# An antibody Fv against the monooxygenase YcnE

The target is the monooxygenase YcnE from Saezia sanguinis: MTNQIIIVAALSVKPECKQEVLQFLKGLIEKSREETGNIQYNLHQSTTDANKLTFIEIWESQKAVDTHGQTPHFKAFEAFIKDKVDALSIELMQKII

The starting Fv, numbered sequentially along each chain, is: VH: QVQLVQSGAEVKKPGASVKVSCKASGYSFLFYPISWVRQAPGQGLEWMGVIDSISNTNYAQKLQGRVTMTTDTSTSTAYMELRSLRSDDTAVYYCARVKFLYFDVWGQGTTVTVSS VL: DIQMTQSPSSLSASVGDRVTITCRASEDIDDDLSWYQQKPGKAPKLLIYAADTLQTGVPSRFSGSGSGTDFTLTISSLQPEDFATYYCQQQKGDTTFGQGTKLEIK

Modelled complex:
Amino acid sequence: MTNQIIIVAALSVKPECKQEVLQFLKGLIEKSREETGNIQYNLHQSTTDANKLTFIEIWESQKAVDTHGQTPHFKAFEAFIKDKVDALSIELMQKII
Amino acid sequence: QVQLVQSGAEVKKPGASVKVSCKASGYSFLFYPISWVRQAPGQGLEWMGVIDSISNTNYAQKLQGRVTMTTDTSTSTAYMELRSLRSDDTAVYYCARVKFLYFDVWGQGTTVTVSS
Amino acid sequence: DIQMTQSPSSLSASVGDRVTITCRASEDIDDDLSWYQQKPGKAPKLLIYAADTLQTGVPSRFSGSGSGTDFTLTISSLQPEDFATYYCQQQKGDTTFGQGTKLEIK
Repeated sequence: MTNQIIIVAALSVKPECKQEVLQFLKGLIEKSREETGNIQYNLHQSTTDANKLTFIEIWESQKAVDTHGQTPHFKAFEAFIKDKVDALSIELMQKII
Repeated sequence: QVQLVQSGAEVKKPGASVKVSCKASGYSFLFYPISWVRQAPGQGLEWMGVIDSISNTNYAQKLQGRVTMTTDTSTSTAYMELRSLRSDDTAVYYCARVKFLYFDVWGQGTTVTVSS
Repeated sequence: DIQMTQSPSSLSASVGDRVTITCRASEDIDDDLSWYQQKPGKAPKLLIYAADTLQTGVPSRFSGSGSGTDFTLTISSLQPEDFATYYCQQQKGDTTFGQGTKLEIK
């Protein structure tokens, strides 16, 4: 339990970019779920702001997260998303209770 | 290879400001906060504060009001600005990547000299 | 703030010696303690995190122990490159460092 890492990543997508972002993110999700240390990789839409999309991810370890950040599909996401969002945040967490 | 590269040495007069940059490479800048630590000549390490990828900051209480930390995610760069400089702000300023509760990668340091 | 007190402040030792450096926290910090090595003119280098976990690439002659308030860094057989200043660091609260322990060649 204490070894697992939860990632909450929030994107405020520019409305004119939302369709192309969703299409790109389908590929990112598919490849990320194939990574050995991935337990969960799910995308959610805010119920109050349709342009706010949030990943909730579960990884087996910090090492799995570090490996994910170096994959071609994550690097492609970083390059792709730069001009498609008004804001991007990523927070790594561990369950304490 | 994970690396933090800092801007060059600065000489400042009392009352001025200094802004030090810290460029990250070899990892996803978005995943980990950057902390700033300084070291006066012949002294130990002093924590200054931390900034995460969404610009939440926590500053050492001693420096509240004089320090501002920012990031530019498009260039993977963190910045630390210290205002109203005094002679006892003369130090080497380090940035460090925060991984959980420890500093696993450090920049090379930026010497700031404050003299009249 | 949580105060970190290192002992000794300085230490002279010979190559091959076993060296022990201690760090005491002013309150319980669980195992949220790290050790750093700093050579003159260089940035600190992480050696040990979570009190006893060796950072990748750090020689096995370094080890850490302790929990709560009392922590120890041990170098089992001192090498010439180990002469440096060592710092402990806690992050259960806002980060604080010990005052440092300078390890010199005898």

All structures and shifts in binding described here are computed predictions, not measurements.

## CDR-H2 and the target strand

The first candidate combines heavy-chain Ile54→Ala/Ser55→Asp/Lys99→Glu with light-chain Lys92→Asn. Ile54 rests against target Ser89, while Lys99 lies along target Gln62 and forms a salt bridge with Asp66. The other two make no steady contact. In silico, these changes should lower affinity, so the starting design remains the baseline, the best design so far. No reliable complex emerges. Placing a negative glutamate near target Asp66 is a plausible cause, though it is not tested alone.

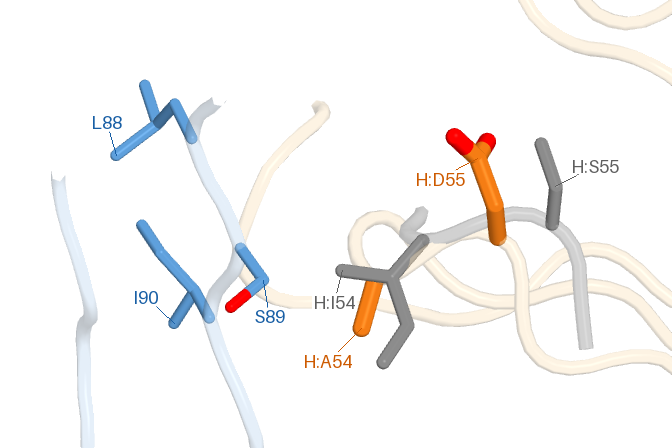
Heavy-chain Ile54→Ala/Ser55→Asp near target Leu88, Ser89 and Ile90, with old side chains gray, new ones orange and target residues blue. The close-ups each come from a single predicted structure, whose polar contacts are dashed; the text goes by what most predictions agree on, which may be fewer bonds.

The next candidate pairs heavy-chain Ile54→Ser with light-chain Gln91→His/Asp94→Leu. Only Ile54 touches the target, at Ser89. The set is a predicted gain for binding and becomes the baseline. Ser54 keeps that contact and hydrogen-bonds to the backbone of target Leu88, while heavy-chain Gly26 loses its backbone hydrogen bond to target Gln70. A small hydroxyl side chain may suit the exposed backbone of a strand. The new light-chain residues stay clear of the target, but an indirect contribution is possible.

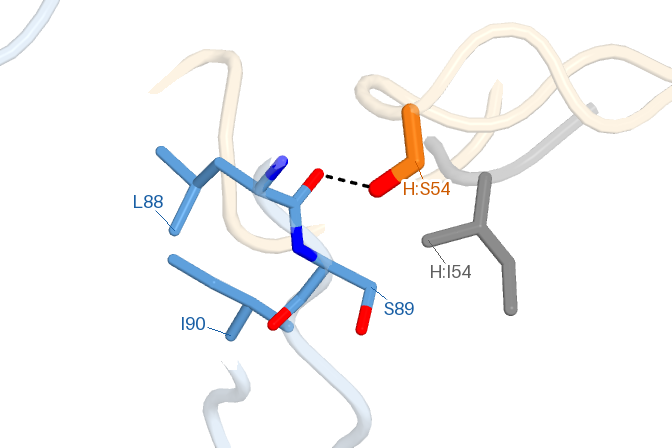
Heavy-chain Ile54→Ser beside target Leu88, Ser89 and Ile90.

## CDR-H1 and the target helices

Heavy-chain Gly26→Thr/Leu30→Tyr/Phe31→His/Tyr32→Asn rewrites much of CDR-H1. Gly26 grazes target Gln70, and Leu30 contacts Glu78, Leu88 and Ile90. Phe31 sits among target Val65, Gly69, Phe74, Ile90 and Leu92, while Tyr32 hydrogen-bonds to Gln62 and Asp66 and leans on Leu92. Predicted affinity turns out far lower, and the baseline stands. The complex cannot be placed with confidence, perhaps because more polar side chains now face a largely hydrophobic patch.

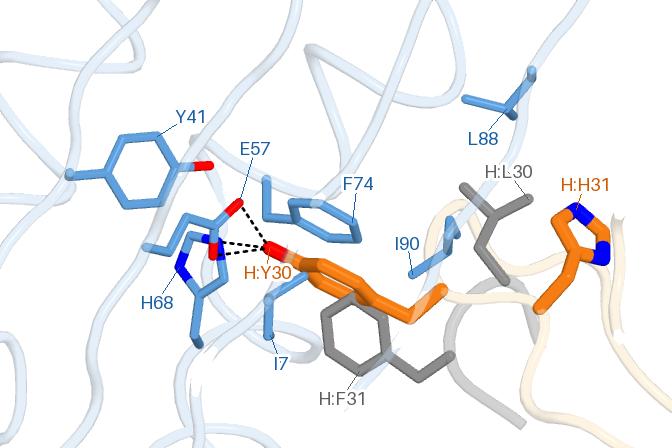
Heavy-chain Leu30→Tyr/Phe31→His among target residues including His68, Phe74, Leu88 and Ile90.

In heavy-chain Ser28→Thr/Tyr32→Gln/Lys99→Arg, the outgoing Ser28 hydrogen-bonds to target Glu78. Tyr32 engages target Gln62, Asp66 and Leu92, and Lys99 meets Gln62 and Asp66. This variant shows poorer modelled binding and is dropped. Thr28 hydrogen-bonds to target Gln70 and the Gly69 backbone and nestles against Gly69 and Phe74, and Arg99 keeps the lysine's contacts. Gln32, however, only brushes the tyrosine's partners, and heavy-chain Leu30 loses target Leu88. The missing tyrosine is the likeliest cost.

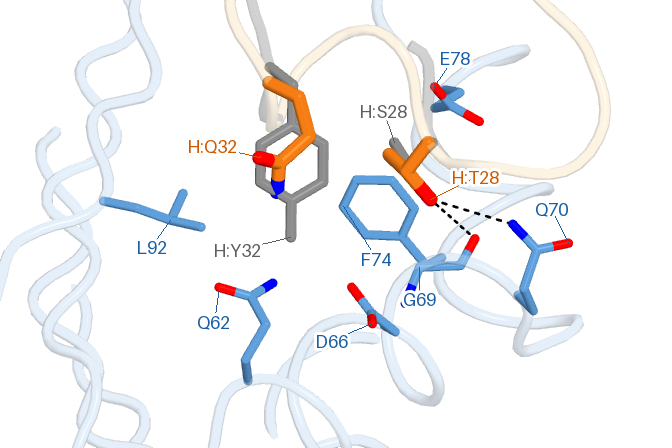
Heavy-chain Ser28→Thr/Tyr32→Gln with target Gln62, Asp66, Gly69, Gln70, Phe74, Glu78 and Leu92.

Heavy-chain Ser28→Thr now comes alone, again replacing the serine that bonds to target Glu78. Relative to the baseline, it seems to favor complex formation in the prediction, and it is carried forward. Thr28 makes the same contacts with target Gly69, Gln70 and Phe74. Threonine retains a hydroxyl and adds a methyl group, which probably suits this mixed polar and nonpolar surface. The previous loss therefore points to the changes at heavy-chain 32 or 99.

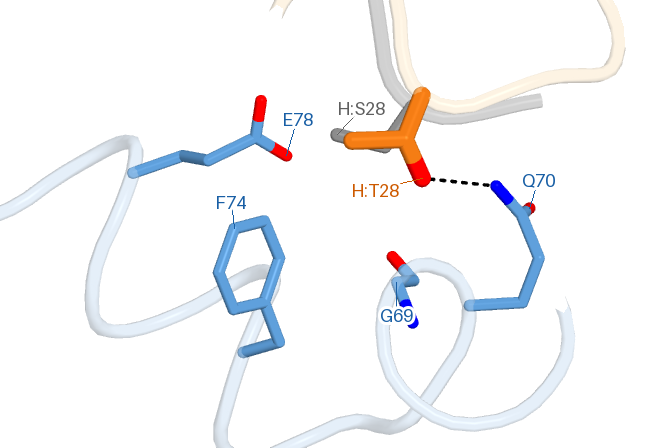
Heavy-chain Ser28→Thr near target Gly69, Gln70, Phe74 and Glu78.

Heavy-chain Phe31→Thr replaces the ring lying among target Val65, Gly69, Phe74, Ile90 and Leu92. Compared with the baseline, its predicted binding is judged far worse, and Phe31 stays. No dependable binding arrangement is found. This single change suggests that the ring is an anchor, linking helix and strand residues across a gap that threonine is too short to span.

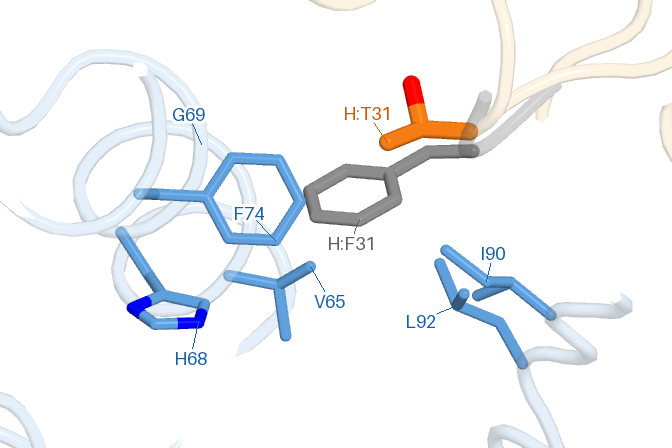
Heavy-chain Phe31→Thr, laid onto the baseline pose, with target Val65, His68, Gly69, Phe74, Ile90 and Leu92.

## CDR-H2 and CDR-H3 along the strands

Heavy-chain Ser54→Leu enlarges a residue that rests against target Ser89. In silico, the change should reduce affinity, so serine is kept. Leu54 still touches Ser89 and finds no new partner. Its hydrophobic bulk apparently earns nothing here, and it has no hydroxyl to offer the nearby backbone.

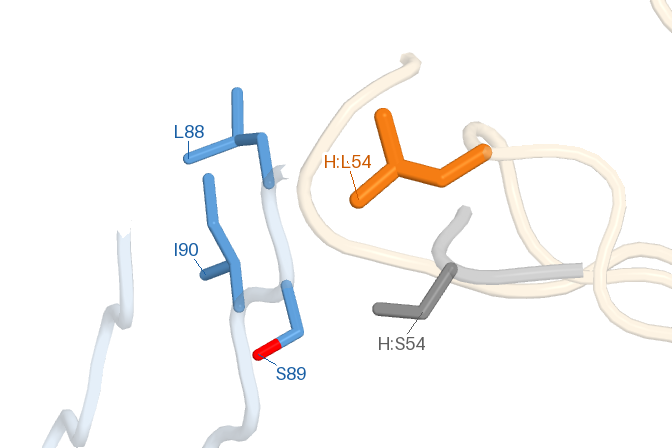
Heavy-chain Ser54→Leu beside target Leu88, Ser89 and Ile90.

Heavy-chain Lys99→Phe/Phe100→Leu/Tyr102→Arg reworks CDR-H3. Lys99 contacts target Gln62 and pairs with Asp66, Phe100 lies against Ile5, Gln62 and Gln94, and Tyr102 has no steady partner. The combination is a computed gain for binding and becomes the baseline. Phe99 now covers target Ile5, Gln62 and Leu92, Leu100 reaches Met93 and Gln94, and Arg102 makes no lasting contact. The salt bridge is evidently dispensable in this setting. Broader nonpolar contact may outweigh it, though no single change can be credited.

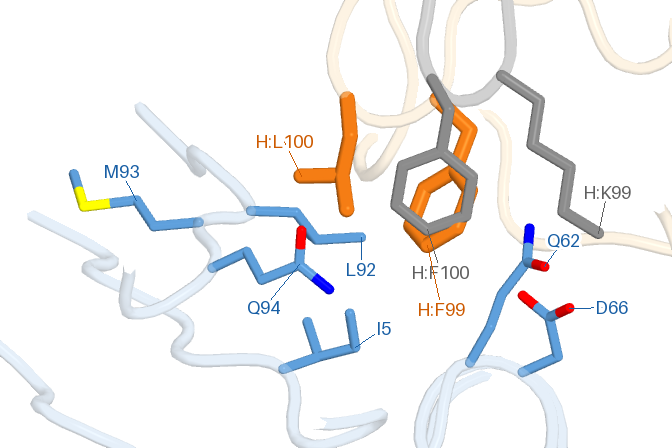
Heavy-chain Lys99→Phe/Phe100→Leu with target Ile5, Gln62, Asp66, Leu92, Met93 and Gln94.

## The hydrophobic patch and its rim

The next candidate is heavy-chain Thr28→Asn/Phe31→Ile/Ser54→Asp/Arg97→His. Thr28 engages target Gly69, Gln70 and Phe74, and Phe31 fills the patch between helix and strand. Ser54 bonds to the target's Leu88 backbone, and Arg97 skims Gln62 and Asp66. Computed affinity comes out far lower, and the set is discarded. No credible complex forms in the model. Isoleucine may lack the reach of the Phe31 ring, but the other changes could share the blame.

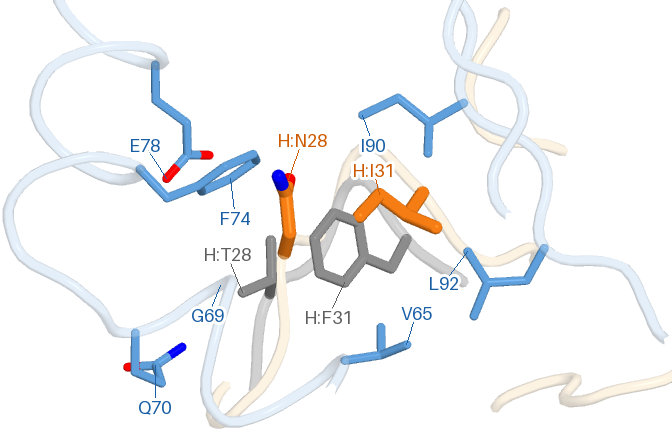
Heavy-chain Thr28→Asn/Phe31→Ile, laid onto the baseline pose, near target Val65, Gly69, Gln70, Phe74, Ile90 and Leu92.

Heavy-chain Phe31→Val/Phe99→Lys/Leu100→Phe shrinks the residue in that patch and restores the original pair at 99 and 100. Beforehand, Phe99 contacts target Ile5, Gln62 and Leu92, and Leu100 contacts Met93 and Gln94. The variant shows weaker predicted binding and is not kept. The Fv docks differently: Val31 moves to target Glu78 and Leu88, and Lys99 only grazes Gly69 and Gln70. Phe100 makes a backbone hydrogen bond to target Gln62 and settles on Val65, Gly69, Phe74 and Leu92. Another phenylalanine thus takes over much of the vacated site, suggesting that it favors an aromatic ring.

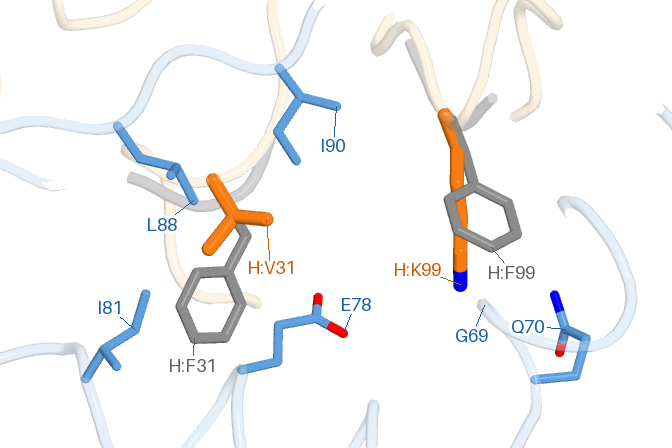
Heavy-chain Phe31→Val/Phe99→Lys, with the old binder laid onto the new pose, near target Gly69, Gln70, Glu78, Leu88 and Ile90.

Heavy-chain Ser54→Ala/Thr57→Ala comes with light-chain Gln55→Glu/Leu94→Asp, the latter a return to the starting residue. Only Ser54 has a steady contact, its hydrogen bond to the target's Leu88 backbone. Against the baseline, the set is predicted to favor complex formation, and all of it is adopted. Ala54 rests on target Ser89, and the others remain out of contact. The contacts do not explain the gain, but they suggest that small size matters more at 54 than hydrogen bonding.

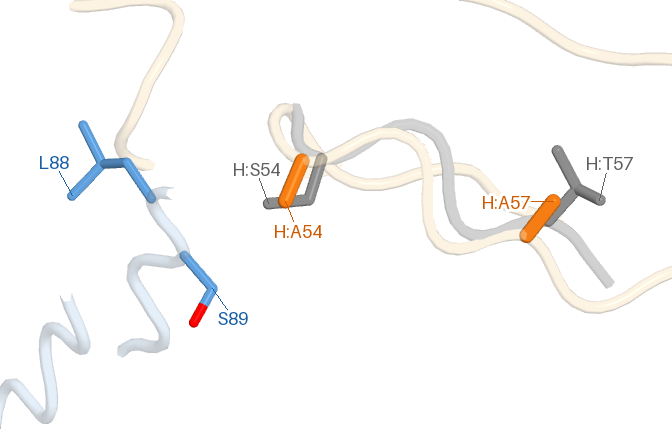
Heavy-chain Ser54→Ala/Thr57→Ala with target Leu88 and Ser89.

In heavy-chain Leu30→Tyr/Phe31→Tyr/Arg97→Pro, the outgoing Leu30 lies against target Phe74, Glu78 and Ile90. Phe31 occupies the hydrophobic patch, and Arg97 lightly meets target Gln62. Set beside the baseline, modelled binding is judged far worse, and nothing is retained. The binding geometry is uncertain. Tyrosines may crowd the patch or bury unpaired hydroxyls, and proline may distort the base of CDR-H3.

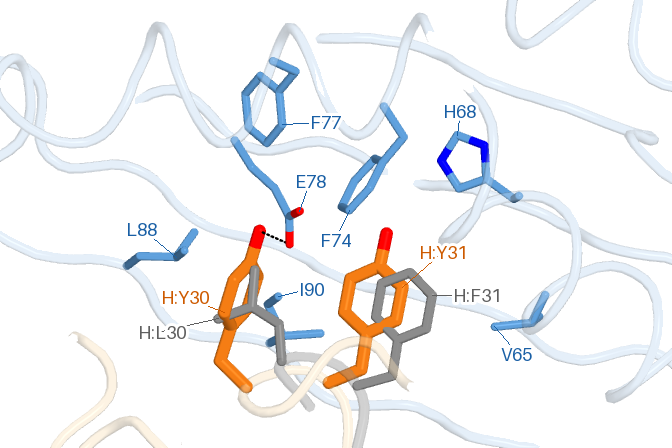
Heavy-chain Leu30→Tyr/Phe31→Tyr among target residues including Val65, His68, Phe74, Glu78 and Ile90.

## The surface around target Gln62 and Asp66

Heavy-chain Tyr27→Glu/Tyr32→Lys/Ala54→Ser alters both tyrosines of CDR-H1. Tyr27 brushes target Gln70, Tyr32 bonds to Gln62 and Asp66 while touching Leu92, and Ala54 contacts Ser89. In silico, the changes should lower affinity sharply, leaving the baseline in place. No trustworthy complex is obtained. Ser54 is tolerated in earlier baselines, so suspicion falls on the lost tyrosines. Lysine could in principle pair with target Asp66, but it offers no ring for Leu92.

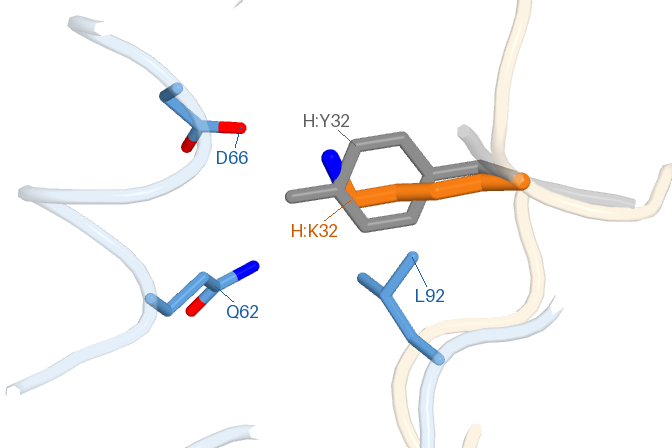
Heavy-chain Tyr32→Lys, laid onto the baseline pose, with target Gln62, Asp66 and Leu92.

Heavy-chain Tyr27→Ile/Tyr32→Phe/Arg97→Lys/Phe99→Val follows. Tyr27 and Arg97 skim target Gln70 and Gln62 respectively, Tyr32 bonds to Gln62 and Asp66, and Phe99 covers Ile5, Gln62 and Leu92. The set is a large predicted loss for binding and is rejected. Again the complex is unresolved. Phe32 lacks the hydrogen-bonding hydroxyl and Val99 has much less reach, so either could contribute.

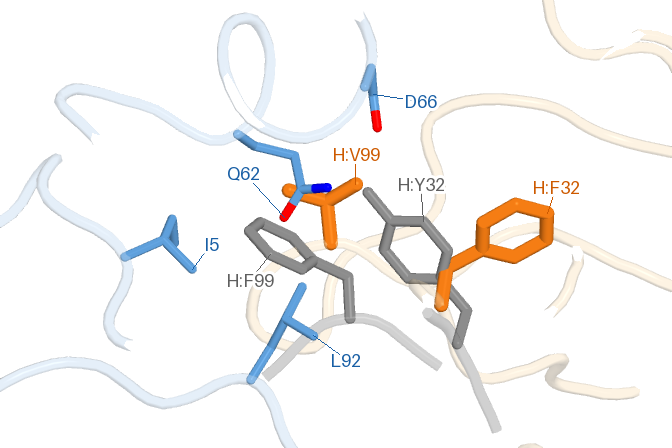
Heavy-chain Tyr32→Phe/Phe99→Val near target Ile5, Gln62, Asp66 and Leu92.

## The strand edge and the neighboring loops

Heavy-chain Ala54→Val adds branching to the residue touching target Ser89. Expected affinity turns out lower, so alanine remains. Val54 contacts target Leu88 instead of Ser89. Together with the leucine result, this suggests that the site has little use for a larger side chain.

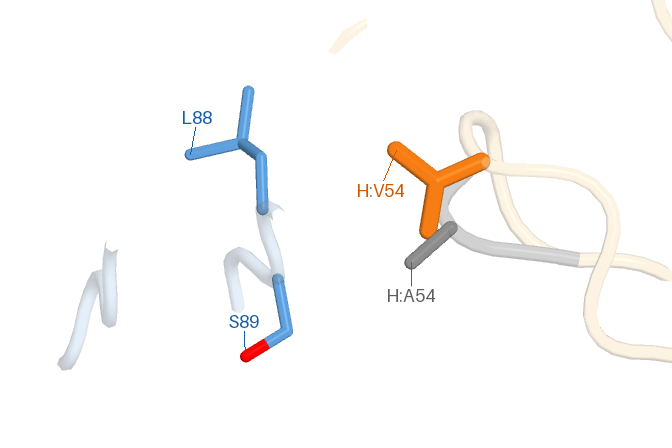
Heavy-chain Ala54→Val beside target Leu88 and Ser89.

Heavy-chain Leu30→Ile/Ala54→Pro/Phe99→Leu touches all three heavy-chain loops. Leu30 contacts target Phe74, Glu78 and Ile90, Ala54 contacts Ser89, and Phe99 contacts Ile5, Gln62 and Leu92. The variant shows much poorer computed binding and is set aside. Ile30 keeps the same partners, Pro54 shifts to target Leu88, and Leu99 retains only Gln62. Heavy-chain Phe31 and Tyr32 also lose target Leu92. The breakup of the aromatic cluster around Leu92 may explain the drop.

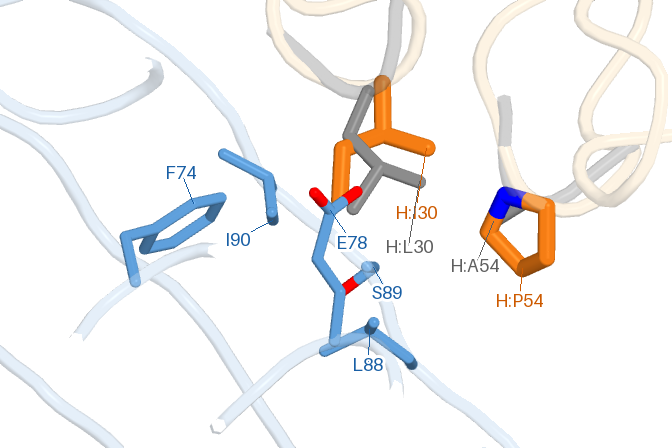
Heavy-chain Leu30→Ile/Ala54→Pro with target Phe74, Glu78, Leu88, Ser89 and Ile90.

Heavy-chain Tyr32→Asn/Phe99→Arg/Asp104→Ala replaces two rings that share target Gln62 and Leu92, along with an aspartate that grazes Gln62. Relative to the baseline, the changes are predicted to disfavor complex formation strongly, and they are not adopted. Arg99 touches target Gln62 and forms a salt bridge with Asp66, but Asn32 and Ala104 have no steady partners. Heavy-chain Leu100 loses target Met93 and Gln94, while heavy-chain Leu30 and Phe31 gain target Leu88 and His68 respectively. These additions and the salt bridge apparently cannot make up for the lost contacts.

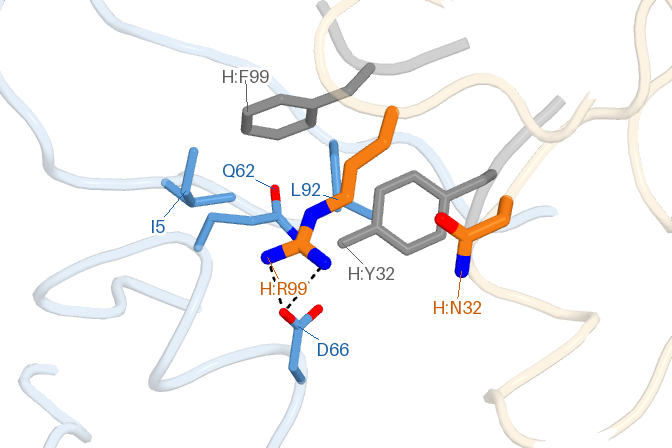
Heavy-chain Tyr32→Asn/Phe99→Arg near target Ile5, Gln62, Asp66 and Leu92.

## The interface as a whole

The best design is the baseline reached with the Ala54 set. It differs from the start by heavy-chain Ser28→Thr/Ile54→Ala/Thr57→Ala/Lys99→Phe/Phe100→Leu/Tyr102→Arg and light-chain Gln55→Glu/Gln91→His. It is predicted to bind far better than the start, with a confidently modelled interface.

Its sequence is: VH: QVQLVQSGAEVKKPGASVKVSCKASGYTFLFYPISWVRQAPGQGLEWMGVIDSASNANYAQKLQGRVTMTTDTSTSTAYMELRSLRSDDTAVYYCARVFLLRFDVWGQGTTVTVSS VL: DIQMTQSPSSLSASVGDRVTITCRASEDIDDDLSWYQQKPGKAPKLLIYAADTLETGVPSRFSGSGSGTDFTLTISSLQPEDFATYYCQQHKGDTTFGQGTKLEIK

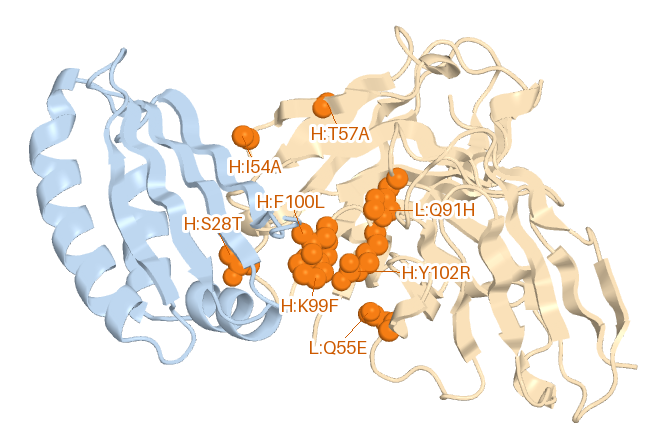
The final complex, with the target pale blue, the binder pale orange and side chains that differ from the start as orange spheres.

The predictions favor an interface carried by the heavy chain and centered on three aromatic residues. Phe31 fills the target patch of Val65, Gly69, Phe74, Ile90 and Leu92. Tyr32 supplies a ring for target Leu92 and a hydroxyl for Gln62 and Asp66, and Phe99 extends the cluster to target Ile5. Around them, the predictions favor threonine at heavy-chain 28 for target Gly69 and Gln70, and a residue as small as alanine at 54 beside target Ser89. Leucines at heavy-chain 30 and 100 cover the margins, near target Ile90 and Met93 respectively.

The predictions argue against shrinking heavy-chain Phe31, enlarging position 54, or giving up the aromatic cluster for a salt bridge to target Asp66. Every candidate that replaces heavy-chain Tyr32 also fares worse, although that residue is never changed alone.